# Tuning an antibody against a Flavobacterium nucleotidyltransferase domain

The starting design is an antibody Fv that sits with both its heavy and light chains against a nucleotidyltransferase domain-containing protein from Flavobacterium sp. Every structure and binding effect described here is computed, not measured.

Target: MYTIKKLHTHIQNFLSELEVNNFVISRVVLFGSYAKGGVHENSDIDLAIWLKNYTDQQQDFLSKISAKFYPINAKFYDANETEEEDPFVGIIEQTGKELPIENIKKTTLWT

Starting design: VH: EVQLVESGGGLVQPGKSLKLSCEASGFTFSKIGMHWVRQAPGRGLESVAYISKDGSYTKYADAVKGRFTVSRDNAKNLLFLQMNILKSEDTAMYYCARHGKSGAYWGQGTMVTVSS VL: DIQMTQSPSSLPASLGDRVTINCQASQDLNKDVNWYQQKPGKAPKLLIYYPDYLFDGVPSRFSGSGSGRDSSFTISSLESEDIGSYYCQQSNLLPYTFGPGTKLEIK

The two are predicted to dock like this:
């Protein structure tokens, strides 16, 4: 279970790792229990991430990066796609909290 | 309004080849990856092949690797499965399905029977 | 490839019963789990995704749960129209693999 400070720091470390691997992040939405409440000891950190340079052939690589950042569960979407095929995106947008990218990319969300 | 229609199934002898087609409509085909999934009579669902939206990336099940080739023609909204060196265990209903983490769009299938 | 197991393989049940089907993966699925219903002679239909979300038009008697390598699917009160086969599927890593299926029969 993550405190707010630890949550934001862990998310920033993950997003930094994506950028080190040349992914261009367009949008990040926090969803699930950390966004809507009901956090417990084993709660995952659920993130939806839109990438400007997303390709299907990178799915396995993105999954391997994400596995290094337990308990983050990351969903990756193509930021350039106008027709989203995943019905879950609507739920994410209705129930999630948009994370401002500029605040995440700075040193920490809390200093 | 999303429609996927498979064709090209039939009876074929072992060792022979067959090419399946899937015609897509109701969405922008060139922006979405595609799957082939099969089901032997009385058996479970089995992934066969995946192809990315631009065709640059493919993935195959071990049982068909080296024998089957997935391809697409984005100008014609067509997905293909070239099946070579067919075996009796390839006998199945073959579905095309639209790619997605939560795949909701499937064709009705085309039957392939491999028998001497 | 991610291996999926599913239990039971066959499930006879009575109308009104609570039915549970379990699925296990060879590795953590990052909640990328779908559940499908298949009627004889028909393509599979998506029921549940991201283990606990219902697809549009799916009755509320269907539910799912899961984390890590384990997920489950439940029908709270079995109806005659629920006869068919049920499959879990992982969508974490290509190829997206299926469980072997559960044949649900009403007695």
């Amino acid at each position: 279970m993550y405190t707010i400070k630890k949550l934001h720091t862990h998310i920033q470390n993950f997003l930094s790792e994506l950028e080190v691997n040349n992914f261009v992040i367009s949008r990040v939405v926090l969803f699930g229990s950390y966004a809507k409440g009901g956090v417990h000891e084993n709660s995952d950190i659920d993130l939806a991430i839109w990438l400007k340079n997303y390709t299907d052939q990178q799915q396995d690589f993105l999954s391997k990066i994400s596995a290094k950042f337990y308990p983050i569960n990351a969903k990756f979407y193509d930021a350039n796609e106008t027709e989203e095929e995943d019905p879950f995106v609507g739920i994410i947008e209705q129930t999630g909290k948009e994370l401002p990218i500029e605040n995440i990319k700075k040193t920490t969300l809390w200093t | 309004e999303v429609q996927l229609v498979e064709s090209g199934g039939g009876l074929v002898q072992p060792g022979k080849s067959l090419k399946l087609s899937c015609e897509a409509s109701g969405f922008t085909f060139s922006k979405i990856g595609m799957h082939w999934v099969r089901q032997a009579p009385g058996r479970g669902l089995e992934s066969v092949a995946y192809i990315s939206k631009d065709g640059s990336y493919t993935k195959y099940a071990d049982a068909v690797k080296g024998r089957f080739t997935v391809s697409r023609d984005n100008a014609k909204n067509l997905l293909f499965l070239q099946m070579n060196i067919l075996k009796s265990e390839d006998t199945a209903m073959y579905y095309c399905a639209r790619h997605g983490k939560s795949g909701a769009y499937w064709g009705q299938g085309t039957m392939v029977t491999v028998s001497s | 490839d991610i291996q999926m197991t599913q239990s039971p393989s066959s499930l006879p049940a009575s109308l009104g019963d609570r039915v549970t089907i379990n699925c296990q993966a060879s590795q953590d699925l990052n909640k990328d789990v779908n559940w499908y219903q298949q009627k004889p002679g028909k393509a599979p239909k998506l029921l549940i995704y991201y283990p606990d979300y219902l697809f549009d038009g799916v009755p509320s008697r269907f539910s799912g749960s899961g984390s890590g390598r384990d997920s489950s699917f439940t029908i709270s009160s079995l109806e005659s129209e629920d006869i068919g086969s049920y499959y879990c599927q992982q969508s974490n890593l290509l190829p997206y693999t299926f469980g072997p299926g559960t044949k649900l029969e009403i007695k």

Residues are numbered sequentially along each chain, not by an antibody scheme. Light Y49, Y50, Y53 and F55 cover a hydrophobic patch formed by target F31, P87, F88 and I91. Nearby, light K31 pairs with target D44 and D46, and light D32 with target K75. Heavy Y50 and Y57 meet a helix at target D56 and Q57, while heavy K53 and R98 form salt bridges to target D78 and E85.

Variant 1. The way I see it, combining heavy Y50V, heavy R98Y and light F55W is a predicted loss for binding. The original residues hydrogen-bond to target D56, pair with E85 and rest on P87, respectively. The variant has no reliable placement on the target, and no single swap can be blamed. The starting design remains the running best.

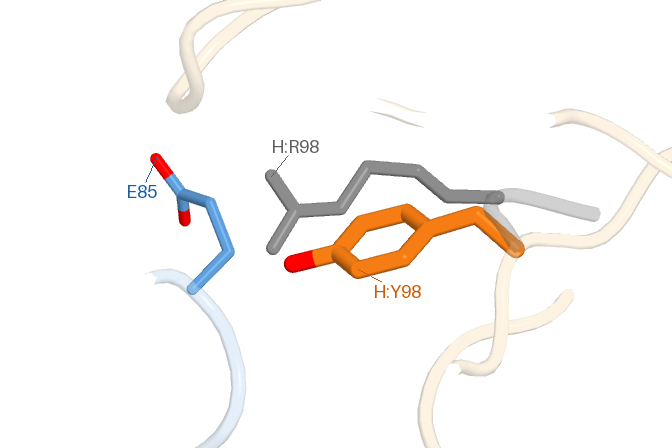
Heavy R98Y beside target E85, with the old side chain gray, the new one orange and the target blue. Dashes in these pictures mark polar contacts in a single prediction; a bond that most other predictions lack is treated as absent in the text.

Variant 2. The thing to know about heavy I32F, light N30Q and light L94T is that together they strengthen the modelled interaction. Heavy F32 lies against target E85, which isoleucine only grazed. Light Q30 still touches target N73, but trades hydrogen bonds with A74 and K75 for one to the A67 backbone and contact with S66. Light T94 leaves target Q59 and bonds to D60 through its own backbone. Heavy Y50 also shifts its hydrogen bond from target D56 to Q59. The credit cannot be divided, and all three swaps carry forward.

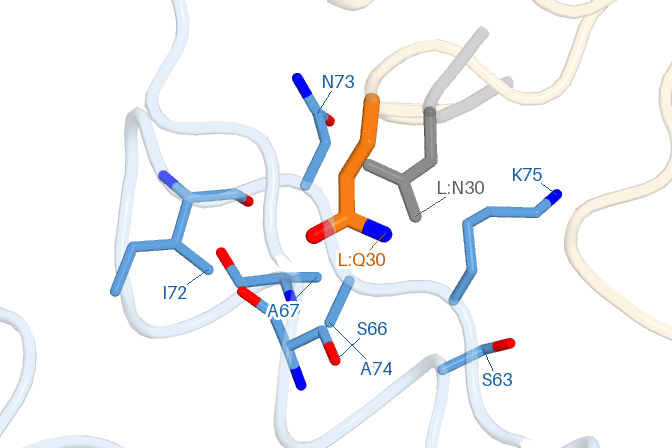
Light N30Q among target S66, A67, N73, A74 and K75.

Variant 3. If the binder is given light T94H, it is expected to bind worse. Threonine's backbone bonds to target D60, whereas the histidine version has no dependable pose. The ring may be too bulky here, and threonine stays.

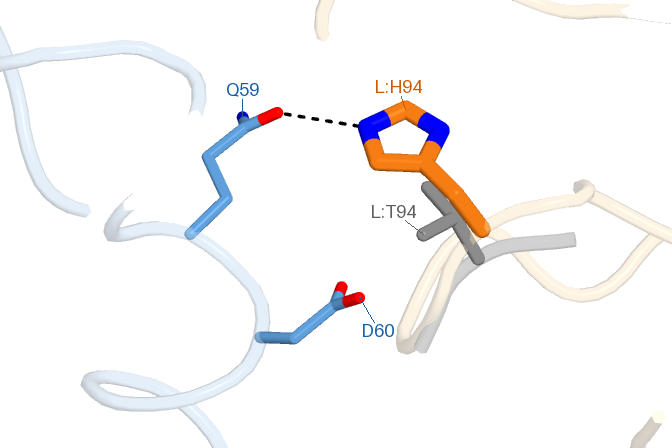
Light T94H near target Q59 and D60.

Variant 4. Predicted affinity after light N92L is reduced. Asparagine bonds to target S63 through its backbone, which leucine could also do, so that contact does not explain why the variant's placement becomes uncertain. The swap is dropped.

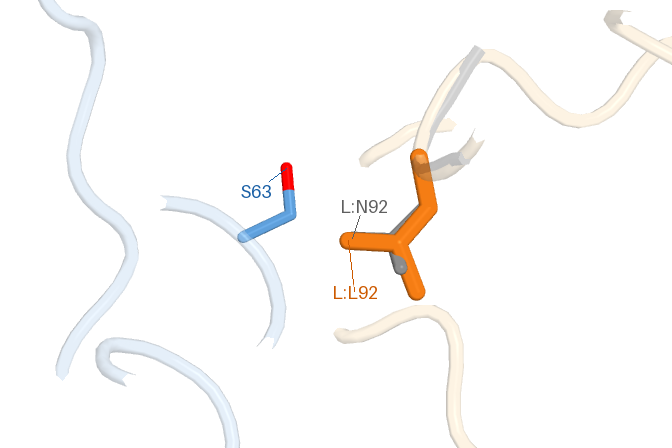
Light N92L beside target S63, with the variant laid onto the earlier pose.

Variant 5. Heavy K31F renders the modelled binder less sticky. Lysine only brushes target E81 and T82, yet with phenylalanine no convincing complex emerges. A large aromatic ring may be a poor neighbor for this acidic loop, and lysine is kept.

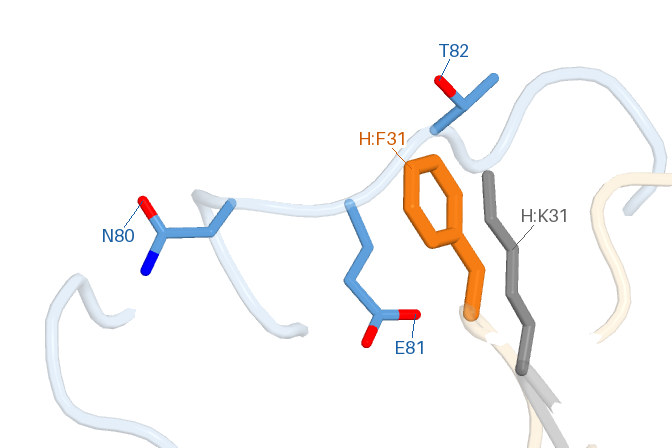
Heavy K31F near target N80, E81 and T82.

Variant 6. As I read it, heavy Y50F is a predicted gain for binding. Removing the hydroxyl costs the hydrogen bond to target Q59, and the ring settles against D56. Light Y96 now bonds to target Q59, and light K31 makes a salt bridge to target D44. The hydroxyl may be dispensable because another residue can serve its partner. This becomes the running best.

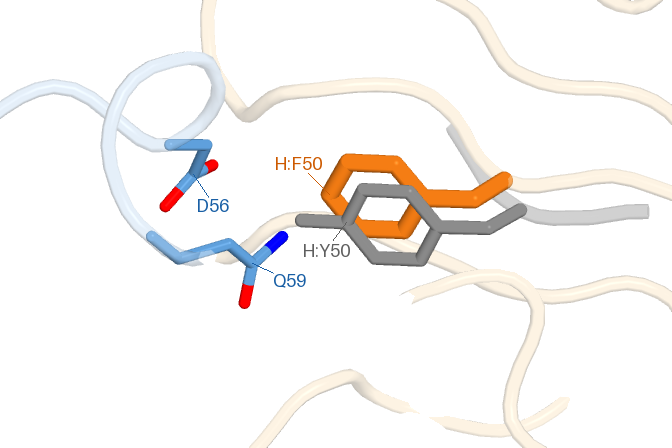
Heavy Y50F with target D56 and Q59.

Variant 7. The thing to know about heavy G33S is that it strengthens the computed interaction. The contacts do not say why, since both residues merely skim target D56. Heavy S102 gains a hydrogen bond to target D86, but heavy F50 leaves target D56 and heavy R98 lets go of target E85. Serine might steady a loop that glycine leaves flexible. It joins the running best.

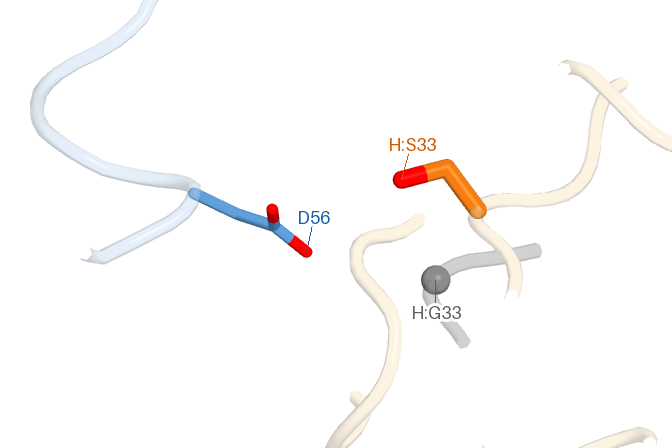
Heavy G33S beside target D56.

Variant 8. If this newer binder is given light N92L, it is predicted to bind far worse. Leucine keeps the backbone bond to target S63 and presses against that residue. Elsewhere, heavy K59 loses its salt bridge to target D60 and light Y50 its packing against target D46, while heavy K31 gains a bridge to target E81. A greasy side chain here may disturb the wider fit, so asparagine stays.

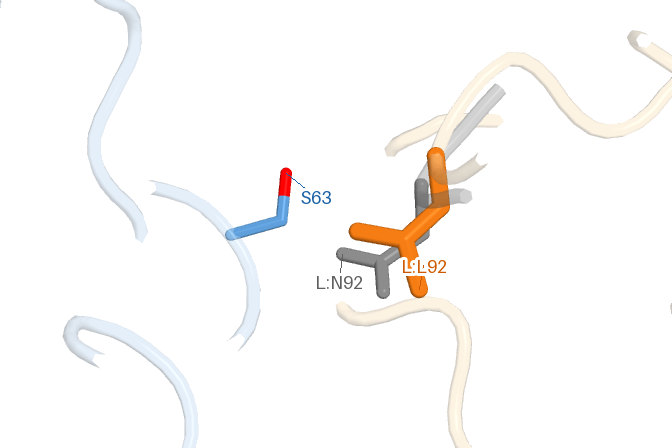
Light N92L next to target S63.

Variant 9. Computed affinity after light Y50L is about unchanged. Leucine still lies against target K75 and F88 but gives up F31 and D46, including a hydrogen bond to the latter. Two recovered links may compensate: heavy R98 to target E85, and the light Q30 backbone to target K75. The running best keeps tyrosine.

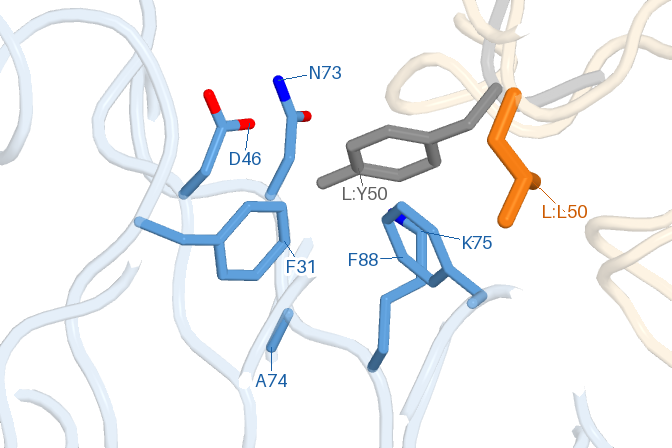
Light Y50L among target F31, D46, K75 and F88.

Variant 10. Heavy K101H leaves the modelled binder about as sticky as before. Both residues bond to the backbone of target F76 and touch Y77. Histidine adds packing and a hydrogen bond with target K75, while heavy S102 loses its bond to target D86. It looks like an even trade and is not kept.

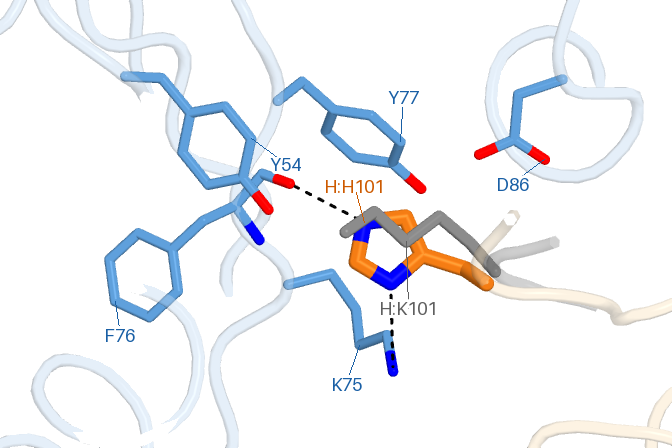
Heavy K101H with target K75, F76, Y77 and D86.

Variant 11. The way I see it, heavy S52K with light Q30V is a large predicted loss. The small serine fits against target D56, and the glutamine spans target S66, A67 and N73. The variant cannot be placed with confidence. Lysine may crowd its site, or valine may lack glutamine's reach and polarity. Both are discarded.

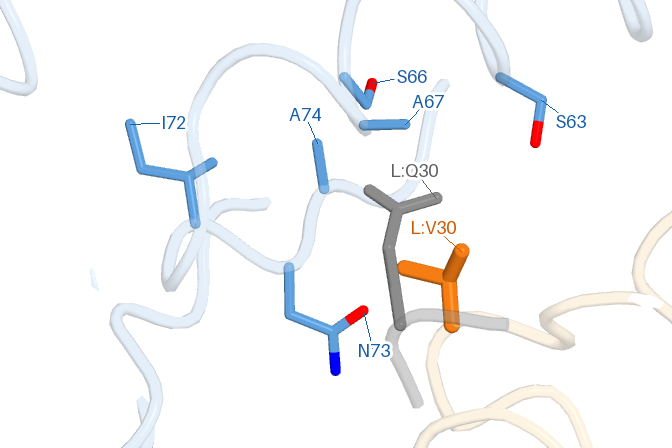
Light Q30V near target S63, S66, A67 and N73.

Variant 12. What matters about heavy Y57R is that it greatly weakens the predicted interaction. Tyrosine rests on target Q57, while the arginine version has no trustworthy pose. Despite acidic target residues nearby, positive charge seems a poor substitute for the ring's flat surface. Tyrosine remains.

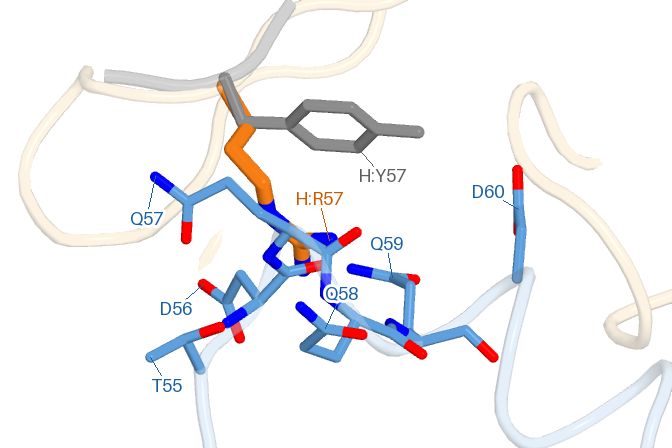
Heavy Y57R along target T55 to D60, with the variant laid onto the earlier pose.

Variant 13. Given heavy S102P and light D32E, the binder is expected to bind better. Proline exchanges serine's hydrogen bond to target D86 for packing against P87, and glutamate preserves the salt bridge to target K75. Heavy K59 loses its bridge to target D60. Proline's rigid, nonpolar ring may suit the hydrophobic patch, or glutamate's extra length may help. Neither is tested alone, and both carry forward.

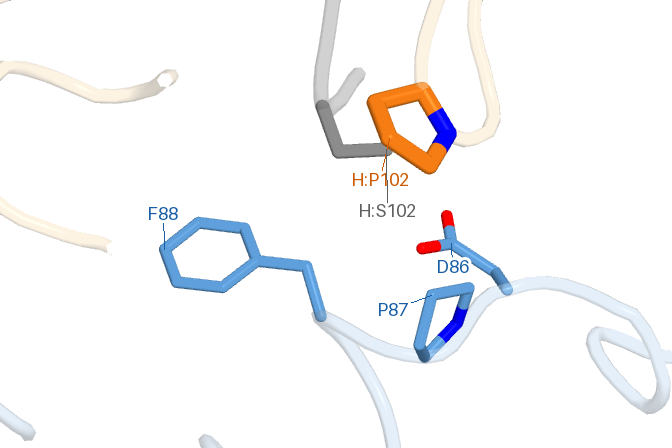
Heavy S102P beside target D86, P87 and F88.

Variant 14. Predicted affinity after heavy K101H, light E32D and light N92L is reduced. Heavy K101, by now against target D86, gives way to a histidine that bonds to target Q59. Light D32 still pairs with target K75. Leucine keeps the backbone bond to target S63 but loses the side-chain bond asparagine now makes. Salt bridges appear elsewhere, yet heavy F50, S52 and K53 lose contacts with target Q59 and D56. Its earlier results make leucine a suspect, though this variant cannot prove it. None of the swaps is kept.

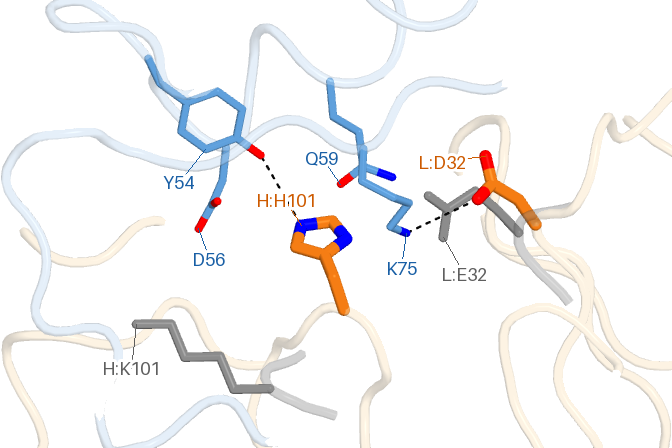
Heavy K101H and light E32D with target Y54, D56, Q59 and K75, with the old binder laid onto the new pose.

Variant 15. Heavy K31V makes the modelled binder neither noticeably more nor less sticky. Lysine grazes target E81 and T82, and valine grazes E81, E83 and E84. The charge thus seems optional, which suggests that phenylalanine's trouble here is size or shape. The running best stands.

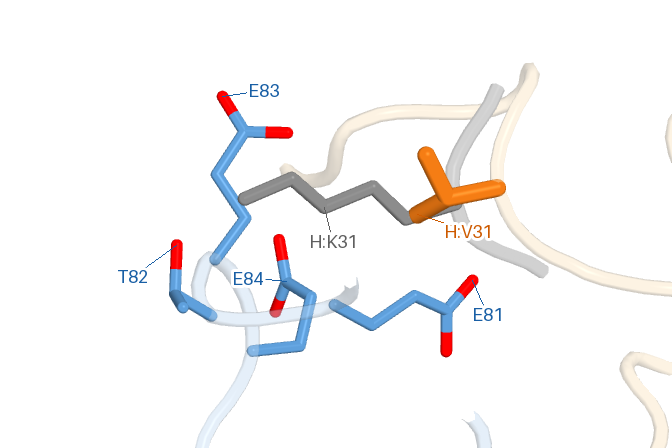
Heavy K31V along target E81 to E84.

The overall best is variant 13, predicted to bind far better than the start. It carries heavy I32F, G33S, Y50F and S102P, with light N30Q, D32E and L94T.

Final design: VH: EVQLVESGGGLVQPGKSLKLSCEASGFTFSKFSMHWVRQAPGRGLESVAFISKDGSYTKYADAVKGRFTVSRDNAKNLLFLQMNILKSEDTAMYYCARHGKPGAYWGQGTMVTVSS VL: DIQMTQSPSSLPASLGDRVTINCQASQDLQKEVNWYQQKPGKAPKLLIYYPDYLFDGVPSRFSGSGSGRDSSFTISSLESEDIGSYYCQQSNLTPYTFGPGTKLEIK

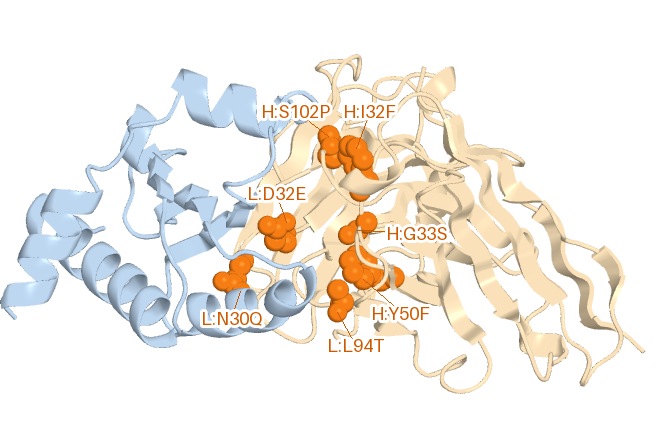
The final complex, with the target pale blue, the binder pale orange and side chains that differ from the start as orange spheres.

So what does this target want? Along target D56 to A67, the predictions favor polar side chains supported by well-placed rings. Heavy S33, S52 and K53 surround target D56, heavy F50 rests on target Q59, and heavy Y57 lies on target Q57 while bonding to D60. Light T94, N92 and Q30 supply neutral hydrogen-bonding groups for target D60, S63 and S66, respectively.

Beyond that stretch, they favor matched charges, with light K31 facing target D46 and an acid at light 32 facing target K75. The hydrophobic patch takes nonpolar surface: heavy P102 on target P87, and light Y49, Y50 and Y53 around target F88, although leucine does about as well at light 50.

The predictions argue against leucine at light 92, histidine at light 94, phenylalanine at heavy 31 and arginine at heavy 57. Heavy S52K with light Q30V is disfavored as a pair, as is the trio of heavy Y50V, heavy R98Y and light F55W. Acidic as this surface is, adding positive charge or salt bridges is no dependable route to better predicted binding.